# Reshaping a minibinder against a DUF3467 protein

A proline juts from a tight turn in the target, a DUF3467 domain-containing protein from Saganbacteria. Several side chains of an 87-residue minibinder gather around it, while the binder's single strand pairs with a target strand nearby. Nothing here was measured: every structure and outcome is a computed prediction.

Target sequence: MENKESKIEIEVGSEVVGGKYSNLAVISHNENEFIMDFIFAHPPKGKVNARVIMSPSHAKQFLKALKENVEKYEQKTGDTKKPPEPPAIGIEFSKN

Starting binder: DEEEEEEEEEEELDINFEELQRELEKAAEEFREYAKGKGIDADIVADDDFYRALREMLENGDMSPEEVVEFFAEILQEIADELIENQ

Co-folded model of the target and the binder:
Amino acid sequence: MENKESKIEIEVGSEVVGGKYSNLAVISHNENEFIMDFIFAHPPKGKVNARVIMSPSHAKQFLKALKENVEKYEQKTGDTKKPPEPPAIGIEFSKN
Amino acid sequence: DEEEEEEEEEEELDINFEELQRELEKAAEEFREYAKGKGIDADIVADDDFYRALREMLENGDMSPEEVVEFFAEILQEIADELIENQ
């Protein structure tokens, strides 16, 4: 560590460099932490690709940032279709 | 198009999706209640891609409705076990 105008080192590990698709997630908290499990489920298998733990303060900021970014996406693309159902679980199978 | 019972595989294309949805919702509710009994408030978020994958398994005959519900419930159970173990 010689020159060091900045000491921050950031590494993206090989298992995350390409990113992981998620089609199912579980968001939970206990009295101390929020836990976010991002899952790719494709029968017959499912895999938790990431478990992220956040303080309640960080989770609140994450929520705000995500909301704002989704709003920007909607403004740019015109995709304003809202999910019509609650966030818990919604299963829609079309017939015909 | 005809309807079929979820217990038996039939040639009808009209699977009882209303019952399937109810069973999947029941599994999610049981997961939330189990987690809550352990001091964890949890919510599930599922994308259309996930539902499409389930539908494909049913339409191809690769899984019965009962097996689809079991698959979902097993994922939730694994998540619950890890959440509780890693508090």
């Amino acid at each position: 560590m010689e020159n060091k105008e900045s000491k921050i080192e950031i590494e993206v590990g090989s298992e995350v460099v390409g990113g992981k698709y998620s089609n199912l997630a579980v968001i939970s908290h206990n009295e101390n932490e929020f836990i976010m499990d991002f899952i790719f489920a494709h029968p017959p298998k499912g895999k938790v690709n990431a478990r992220v733990i956040m303080s309640p303060s960080h989770a609140k900021q994450f929520l705000k940032a995500l909301k704002e970014n989704v709003e920007k996406y909607e403004q740019k693309t015109g995709d304003t279709k809202k999910p019509p159902e609650p966030p818990a679980i919604g299963i829609e199978f079309s017939k015909n | 198009d005809e309807e079929e019972e979820e217990e038996e595989e039939e040639e009808e294309l009209d699977i009882n999706f209303e019952e399937l949805q109810r069973e999947l919702e029941k599994a999610a509710e049981e997961f939330r209640e189990y987690a809550k009994g352990k001091g964890i408030d949890a919510d599930i978020v599922a994308d259309d891609d996930f539902y499409r994958a389930l539908r494909e398994m049913l339409e191809n005959g690769d899984m019965s409705p009962e097996e689809v519900v079991e698959f979902f419930a097993e994922i939730l159970q694994e998540i619950a076990d890890e959440l509780i173990e890693n508090q």

The proline is target P43, and the paired target strand runs from N23 to H29. Each round makes substitutions in the baseline, meaning the best design so far. Residues belong to the binder unless marked as the target's.

## Round 1: D41E and N86M

Strand residue D41 pairs its backbone with target H29, while N86, in helix 3, grazes target R51. Predicted affinity increases, and both substitutions enter the baseline.

E41 keeps the pairing, M86 rests against target R51 and I53, and E82 gains a salt bridge to target R51. The helix 3 contacts are a plausible cause, though neither substitution is tested alone.

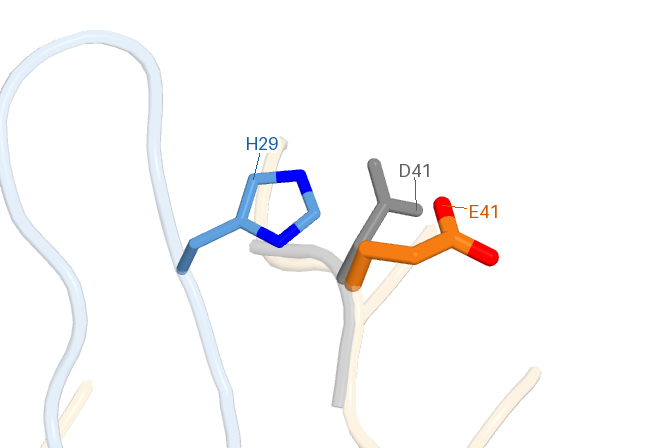
D41E beside target H29, with the old side chain gray, the new one orange and the target blue. These views use one predicted model apiece and draw its polar contacts as dashes; the discussion ignores those that don't recur across predictions.

## Round 2: E41L and L54D

E41 lies against target H29, and L54, in helix 2, touches target P43 and F93. The pair is computed to be strongly unfavorable and is dropped.

L41 preserves the strand contacts and D54 still meets target P43, but the binder shifts and D49 loses target N23. Placing a charge against a nonpolar surface is probably costly.

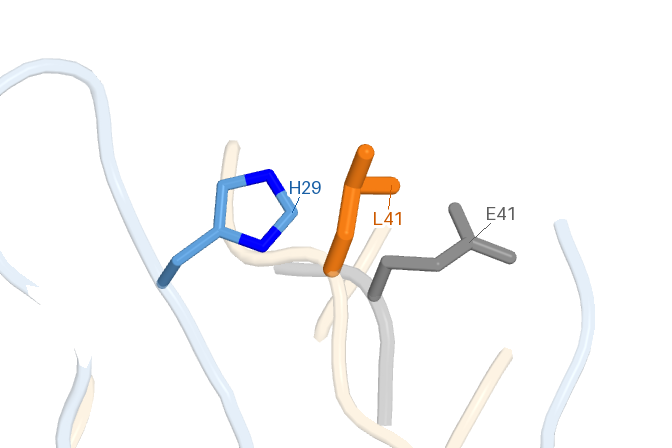
E41L next to target H29.

## Round 3: L24I and R32K

In helix 1, binder L24 contacts target I91 and F93, and R32 contacts target A88. Predicted affinity is about the same, so the baseline stands.

I24 only brushes target I89 and I91, K32 has no lasting contact, and E25 picks up target I89. The lost packing may be minor, or offset by this gain.

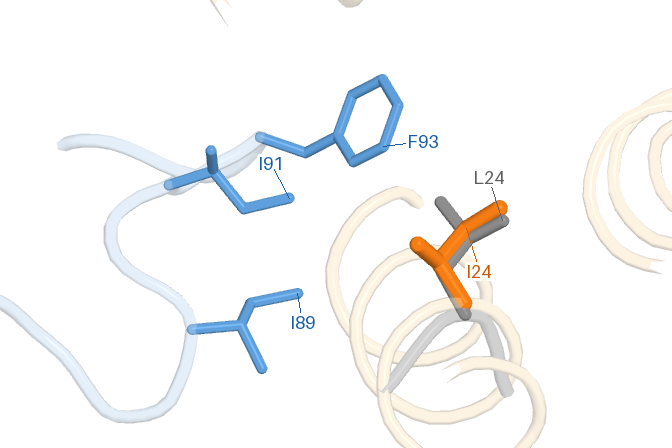
Binder L24I with target I89, I91 and F93.

## Round 4: D49N, M57I and Q87N

D49, in helix 2, sits against target Y21 and hydrogen-bonds to target N23. M57 touches target P43, and the terminal Q87 skims target N30. The variant is expected to be a weaker binder and is set aside.

N49 bonds to target Y21 instead of N23, I57 and N87 keep the old contacts, and M63 loses target P44. The redirected hydrogen bond may contribute.

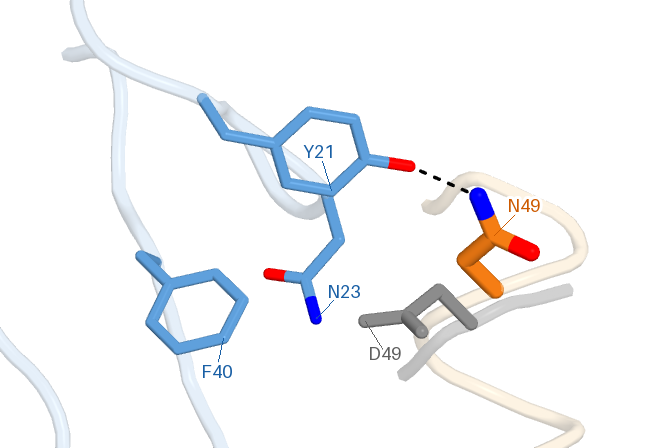
D49N among target Y21, N23 and F40.

## Round 5: D47A, D49N and L54V

Loop residue D47 pairs its backbone with target N23, D49 contacts target Y21 and N23, and L54 meets target P43 and F93. Predicted affinity decreases, leaving the baseline in place.

A47 retains the backbone bond, but N49 keeps only a bond to target Y21, and V54 scarcely reaches target P43. The binder shifts, perhaps because helix 2 has less support.

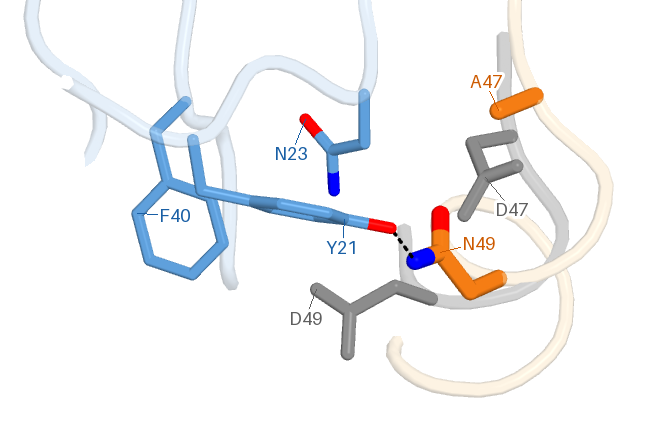
D49N and D47A with target Y21, N23 and F40.

## Round 6: I44G and D49G

Strand residue I44 lightly touches target L24, A25, V26 and A88, while D49 engages target Y21 and N23. This combination is computed to be unfavorable and is not kept.

G44 grazes target A25 and V26, G49 makes no steady contact, and the binder moves. Glycine removes side-chain contacts and adds flexibility, which could loosen both strand and helix.

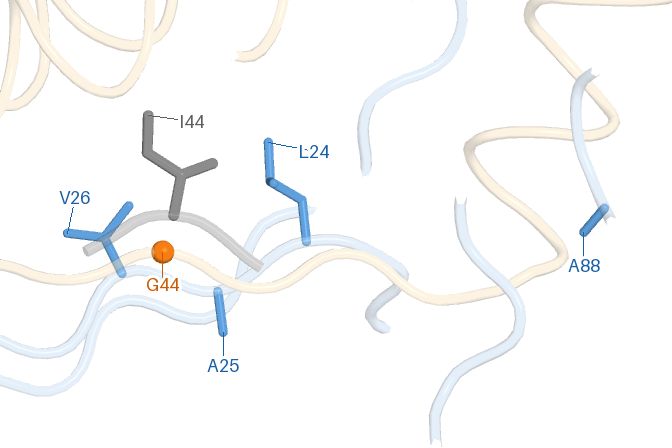
I44G near target L24, A25, V26 and A88.

## Round 7: R32S and F50G

R32 touches target A88, and F50, in helix 2, nestles against target N23, L24 and A41. Predicted affinity decreases sharply, and the baseline stays.

S32 loses contact, G50 barely reaches target N23, and the neighboring D49 trades its bond to target N23 for one to target Y21. Since R32K gave up its contact without an evident penalty, the missing aromatic ring is the likelier cause.

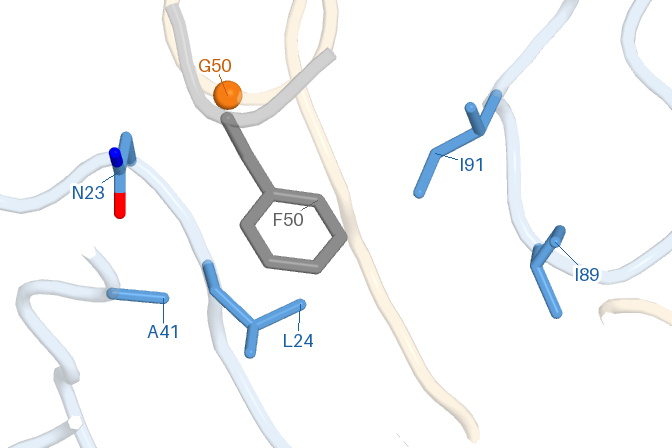
F50G with target N23, L24, A41, I89 and I91.

## Round 8: F17W and F31I

These helix 1 phenylalanines contact target F93 and V26, respectively. The substitutions are computed to be roughly neutral and are not carried forward.

Neither new side chain holds a target contact, while I79 gains target V48. The original rings seem to contribute little that cannot be replaced.

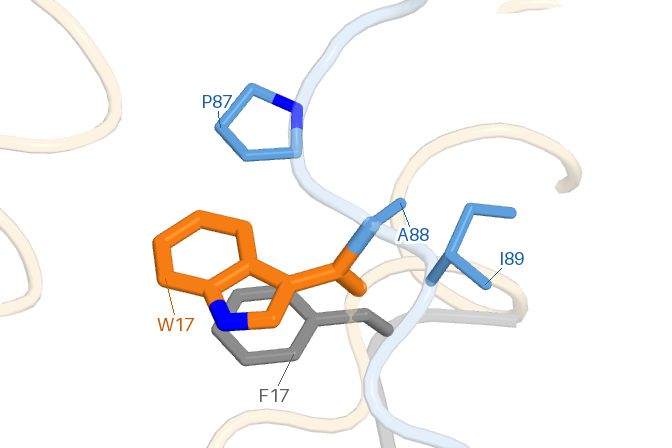
F17W near target P87, A88 and I89, with the old binder laid onto the new pose.

## Round 9: E4N and F71V

E4, in the opening loop, has no steady partner on the target. F71, in helix 3, spreads across target A41, P43, P44 and K45. A weaker binder is expected, so both substitutions are discarded.

N4 remains unengaged, V71 reaches only target P44, and F50 loses target L24. Valine is probably too small to cover the proline turn.

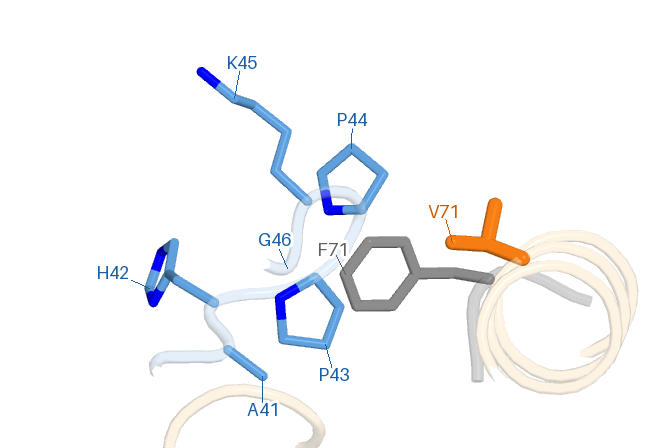
F71V against the target segment from A41 to G46.

## Round 10: L20E and F71Y

L20, in helix 1, leans on target F93, and F71 covers the target's proline turn. Predicted affinity hardly changes, and the baseline is retained.

Y71 keeps the ring's contacts and adds hydrogen bonds to the backbone of target H42 and K45. E20 loses contact, and L54 leaves target P43. Tyrosine appears to fit, though any benefit could be masked by those losses.

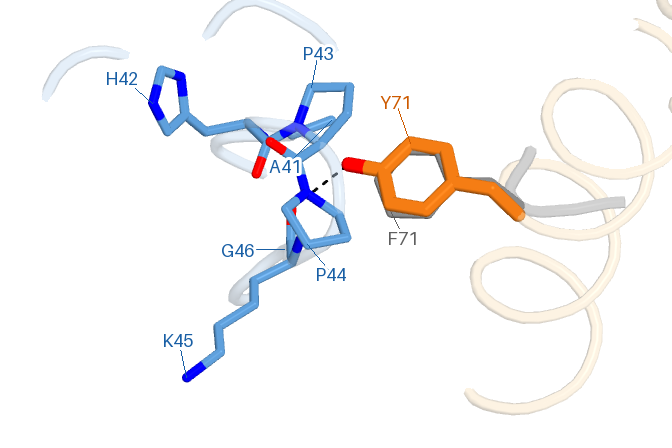
F71Y alongside the target segment from A41 to G46.

## Round 11: E5I and Q21D

Loop residue E5 has no stable target contact, while Q21, in helix 1, hydrogen-bonds to the backbone of target I91. The variant is expected to bind about as well as the baseline and is not adopted.

I5 stays uninvolved. D21 touches target G90 and I91 and hydrogen-bonds to target S94. Exchanging polar contacts along this target loop seems to bring no net gain.

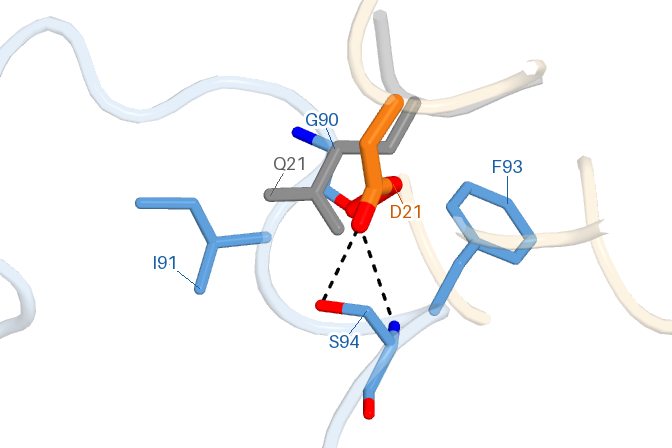
Q21D with target G90, I91, F93 and S94.

## Round 12: G39S and M86W

Loop residue G39 skims target H29 and N30, and M86 contacts target R51 and I53. The computed effect is neutral, so the baseline holds.

S39 makes the same faint contacts, whereas W86 lies across target N30, E33, I35 and I53, leaving target R51. There appears to be room for a large ring here, without a clear reward.

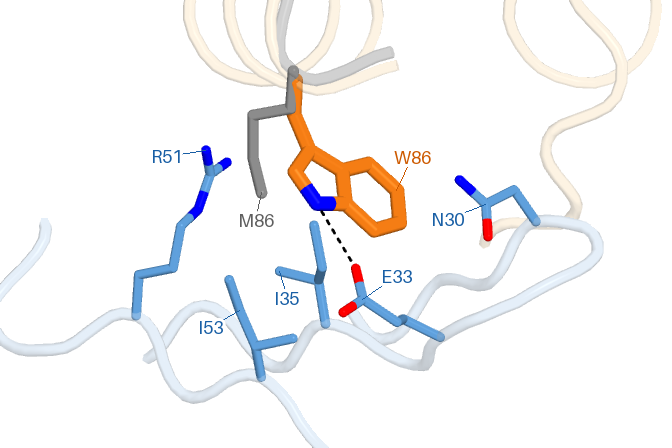
M86W among target N30, E33, I35, R51 and I53.

## Round 13: A46I and E82D

Strand residue A46 just reaches target N23 and L24, and E82, in helix 3, forms a salt bridge with target R51. The pair is computed to be favorable and joins the baseline.

I46 now packs against target L24, and D82 keeps the salt bridge. V45 and I79 gain packing with target A25 and V48, respectively, although F50 loses target L24 and M86 loses target I53. Fuller hydrophobic packing along the strand may explain the gain, but the shorter acid could also contribute.

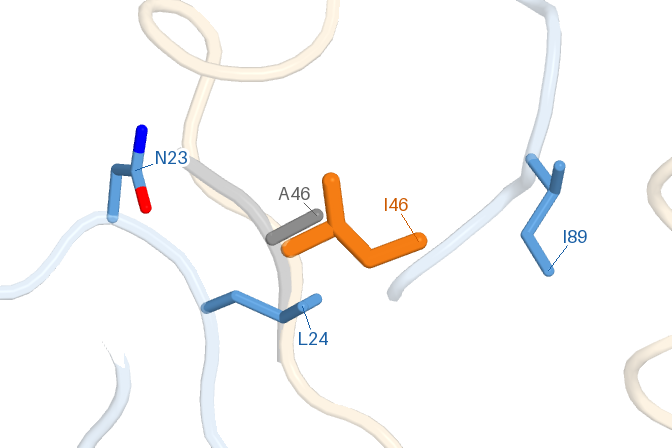
A46I beside target N23, L24 and I89.

## Round 14: E10D, F17L and L24I

In this baseline, loop residue E10 and helix residue F17 lack steady target contacts, and binder L24 touches target F93. Predicted affinity is essentially unchanged, and none of the three is kept.

The new side chains hold no target contacts, while F72 gains target L24. Again, helix 1 seems tolerant of hydrophobic exchanges.

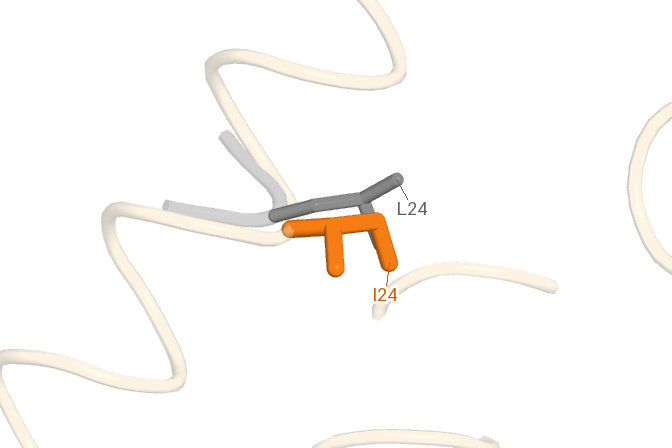
Binder L24I, with the old binder laid onto the new pose and no target residue close enough to draw.

## Round 15: L20M and L24P

L20 now has no lasting target contact, and binder L24 rests on target F93. This design is expected to be a weaker binder and is dropped.

Neither replacement engages the target, the binder shifts, and A53 and I79 lose target H42 and V48, respectively. Isoleucine at position 24 lost the same contact without an evident cost, which points to proline distorting the helix.

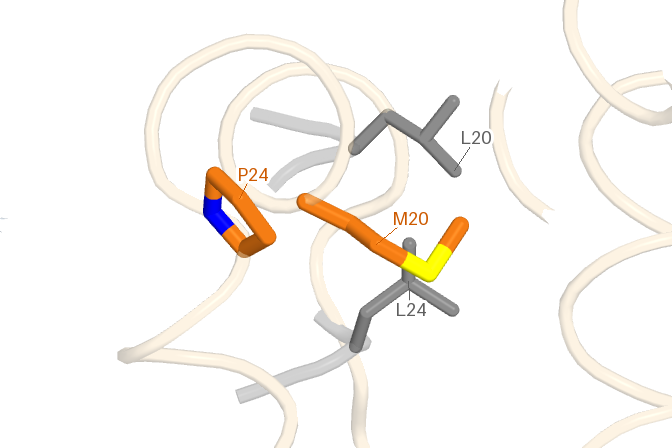
Binder L24P and L20M, with the old binder overlaid on the new pose and no target residue near enough to show.

## Round 16: I40L and V45L

Loop residue I40 brushes target S28 and H29, while V45 touches target A25 and pairs with its backbone. Little changes in predicted affinity, and the baseline remains.

L40 makes only glancing contacts. L45 loses its packing but keeps the backbone bond, which may be what matters most at this position.

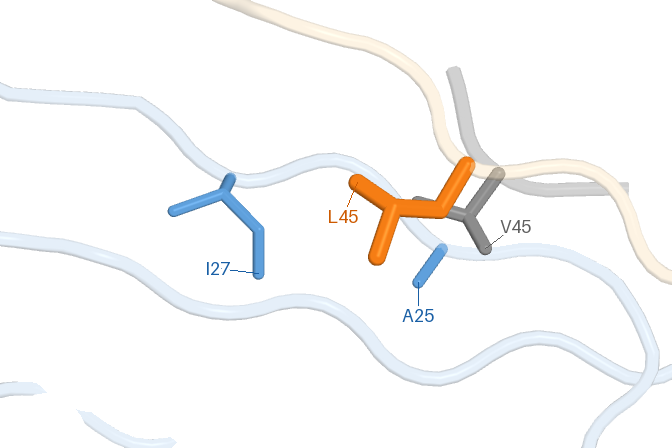
V45L with target A25 and I27.

## Round 17: I44V, A53I and D82T

I44 grazes target L24 and A25, A53 in helix 2 touches target H42, and D82 forms a salt bridge with target R51. A stronger binder is expected, and all three substitutions pass into the baseline.

V44 stays in light contact, binder I53 lies against target H42, T82 hydrogen-bonds to target R51, and F72 gains target L24. Added hydrophobic bulk near the turn may help, but the contacts single out no cause.

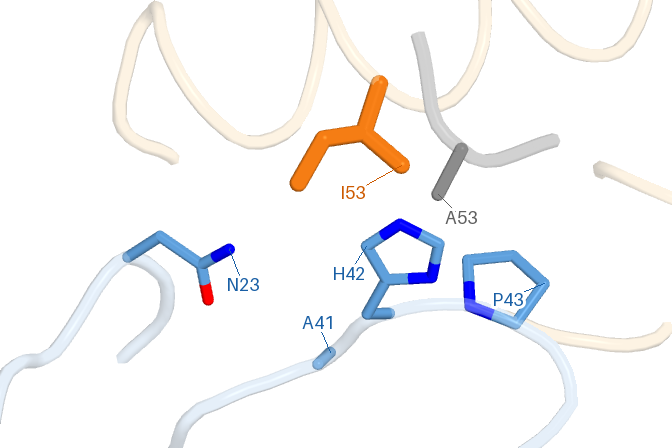
A53I near target N23, A41, H42 and P43.

## Round 18: I53Y, F72I and T82Y

Binder I53 contacts target H42, F72 in helix 3 contacts target L24, and T82 bonds to target R51. The set is computed to be highly unfavorable and is discarded.

Y53 and I72 lose contact, and Y82 packs against target R51 without the hydrogen bond. The binder shifts, and D49 loses target Y21 and N23. Oversized tyrosines, the missing phenylalanine ring, or both could be responsible.

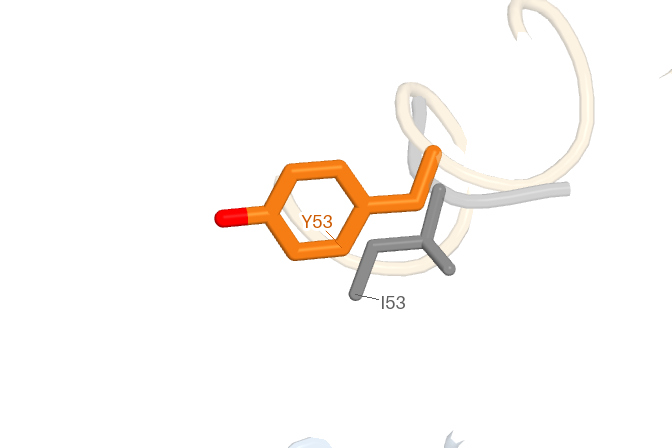
Binder I53Y, with the old binder laid onto the new pose and no target residue within drawing range.

## Round 19: D49N and M57I

D49 touches target Y21 and hydrogen-bonds to target N23, while M57 meets target P43. Predicted affinity stays about level, and the baseline is unchanged.

Both replacements preserve these contacts, and F50 gains target P43. In rounds 4 and 5, with another baseline and other accompanying substitutions, N49 lost target N23. Keeping that bond may therefore matter more than keeping the charge.

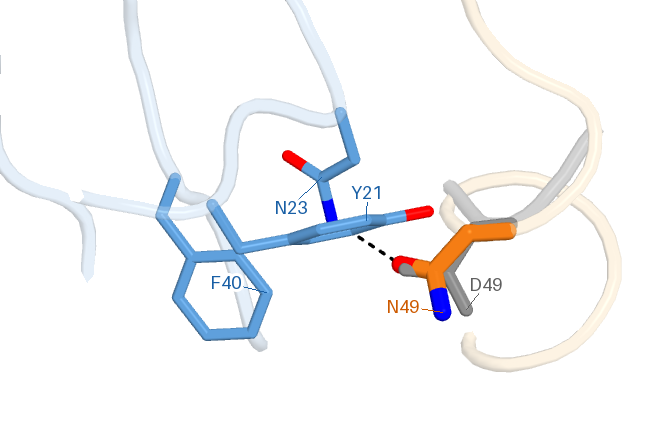
D49N near target Y21, N23 and F40, with the old binder laid onto the new pose.

## The resulting design

The best design is that of round 17, carrying D41E, I44V, A46I, A53I, E82T and N86M relative to the start. It is expected to be a much stronger binder than the starting design, and its interface is predicted with confidence.

Final binder: DEEEEEEEEEEELDINFEELQRELEKAAEEFREYAKGKGIEADVVIDDDFYRILREMLENGDMSPEEVVEFFAEILQEIADTLIEMQ

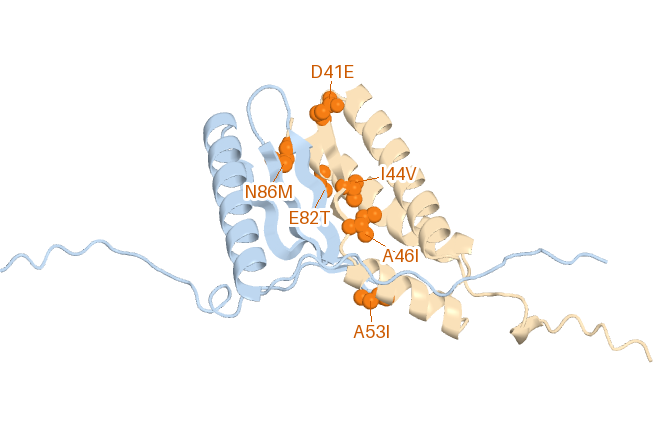
The final complex, with the target pale blue, the binder pale orange and side chains that differ from the start as orange spheres.

## What this target wants from a binder

The predictions favor a strand whose backbone pairs with target H29, I27, A25 and N23 through binder positions 41, 43, 45 and 47. Around it they favor hydrophobic cover: isoleucine at 46 and phenylalanine at 72 against target L24, phenylalanine at 50 against target N23 and A41, isoleucine at 53 against target H42, and leucine at 54 against target P43. Position 71 suits an aromatic ring, phenylalanine or tyrosine, spanning the proline turn.

The favored polar contacts are an aspartate or asparagine at 49 that stays bonded to target N23, and a hydrogen-bond acceptor at 82, not necessarily charged, facing target R51. Position 86 accommodates methionine or tryptophan, and helix 1 tolerates varied side chains.

The predictions argue against glycine at 44, 49 and 50, proline in helix 1, aspartate or valine at 54, valine at 71, and tyrosines at 53 and 82 combined with isoleucine at 72. Because every round changes several residues together, each single-position preference remains an inference.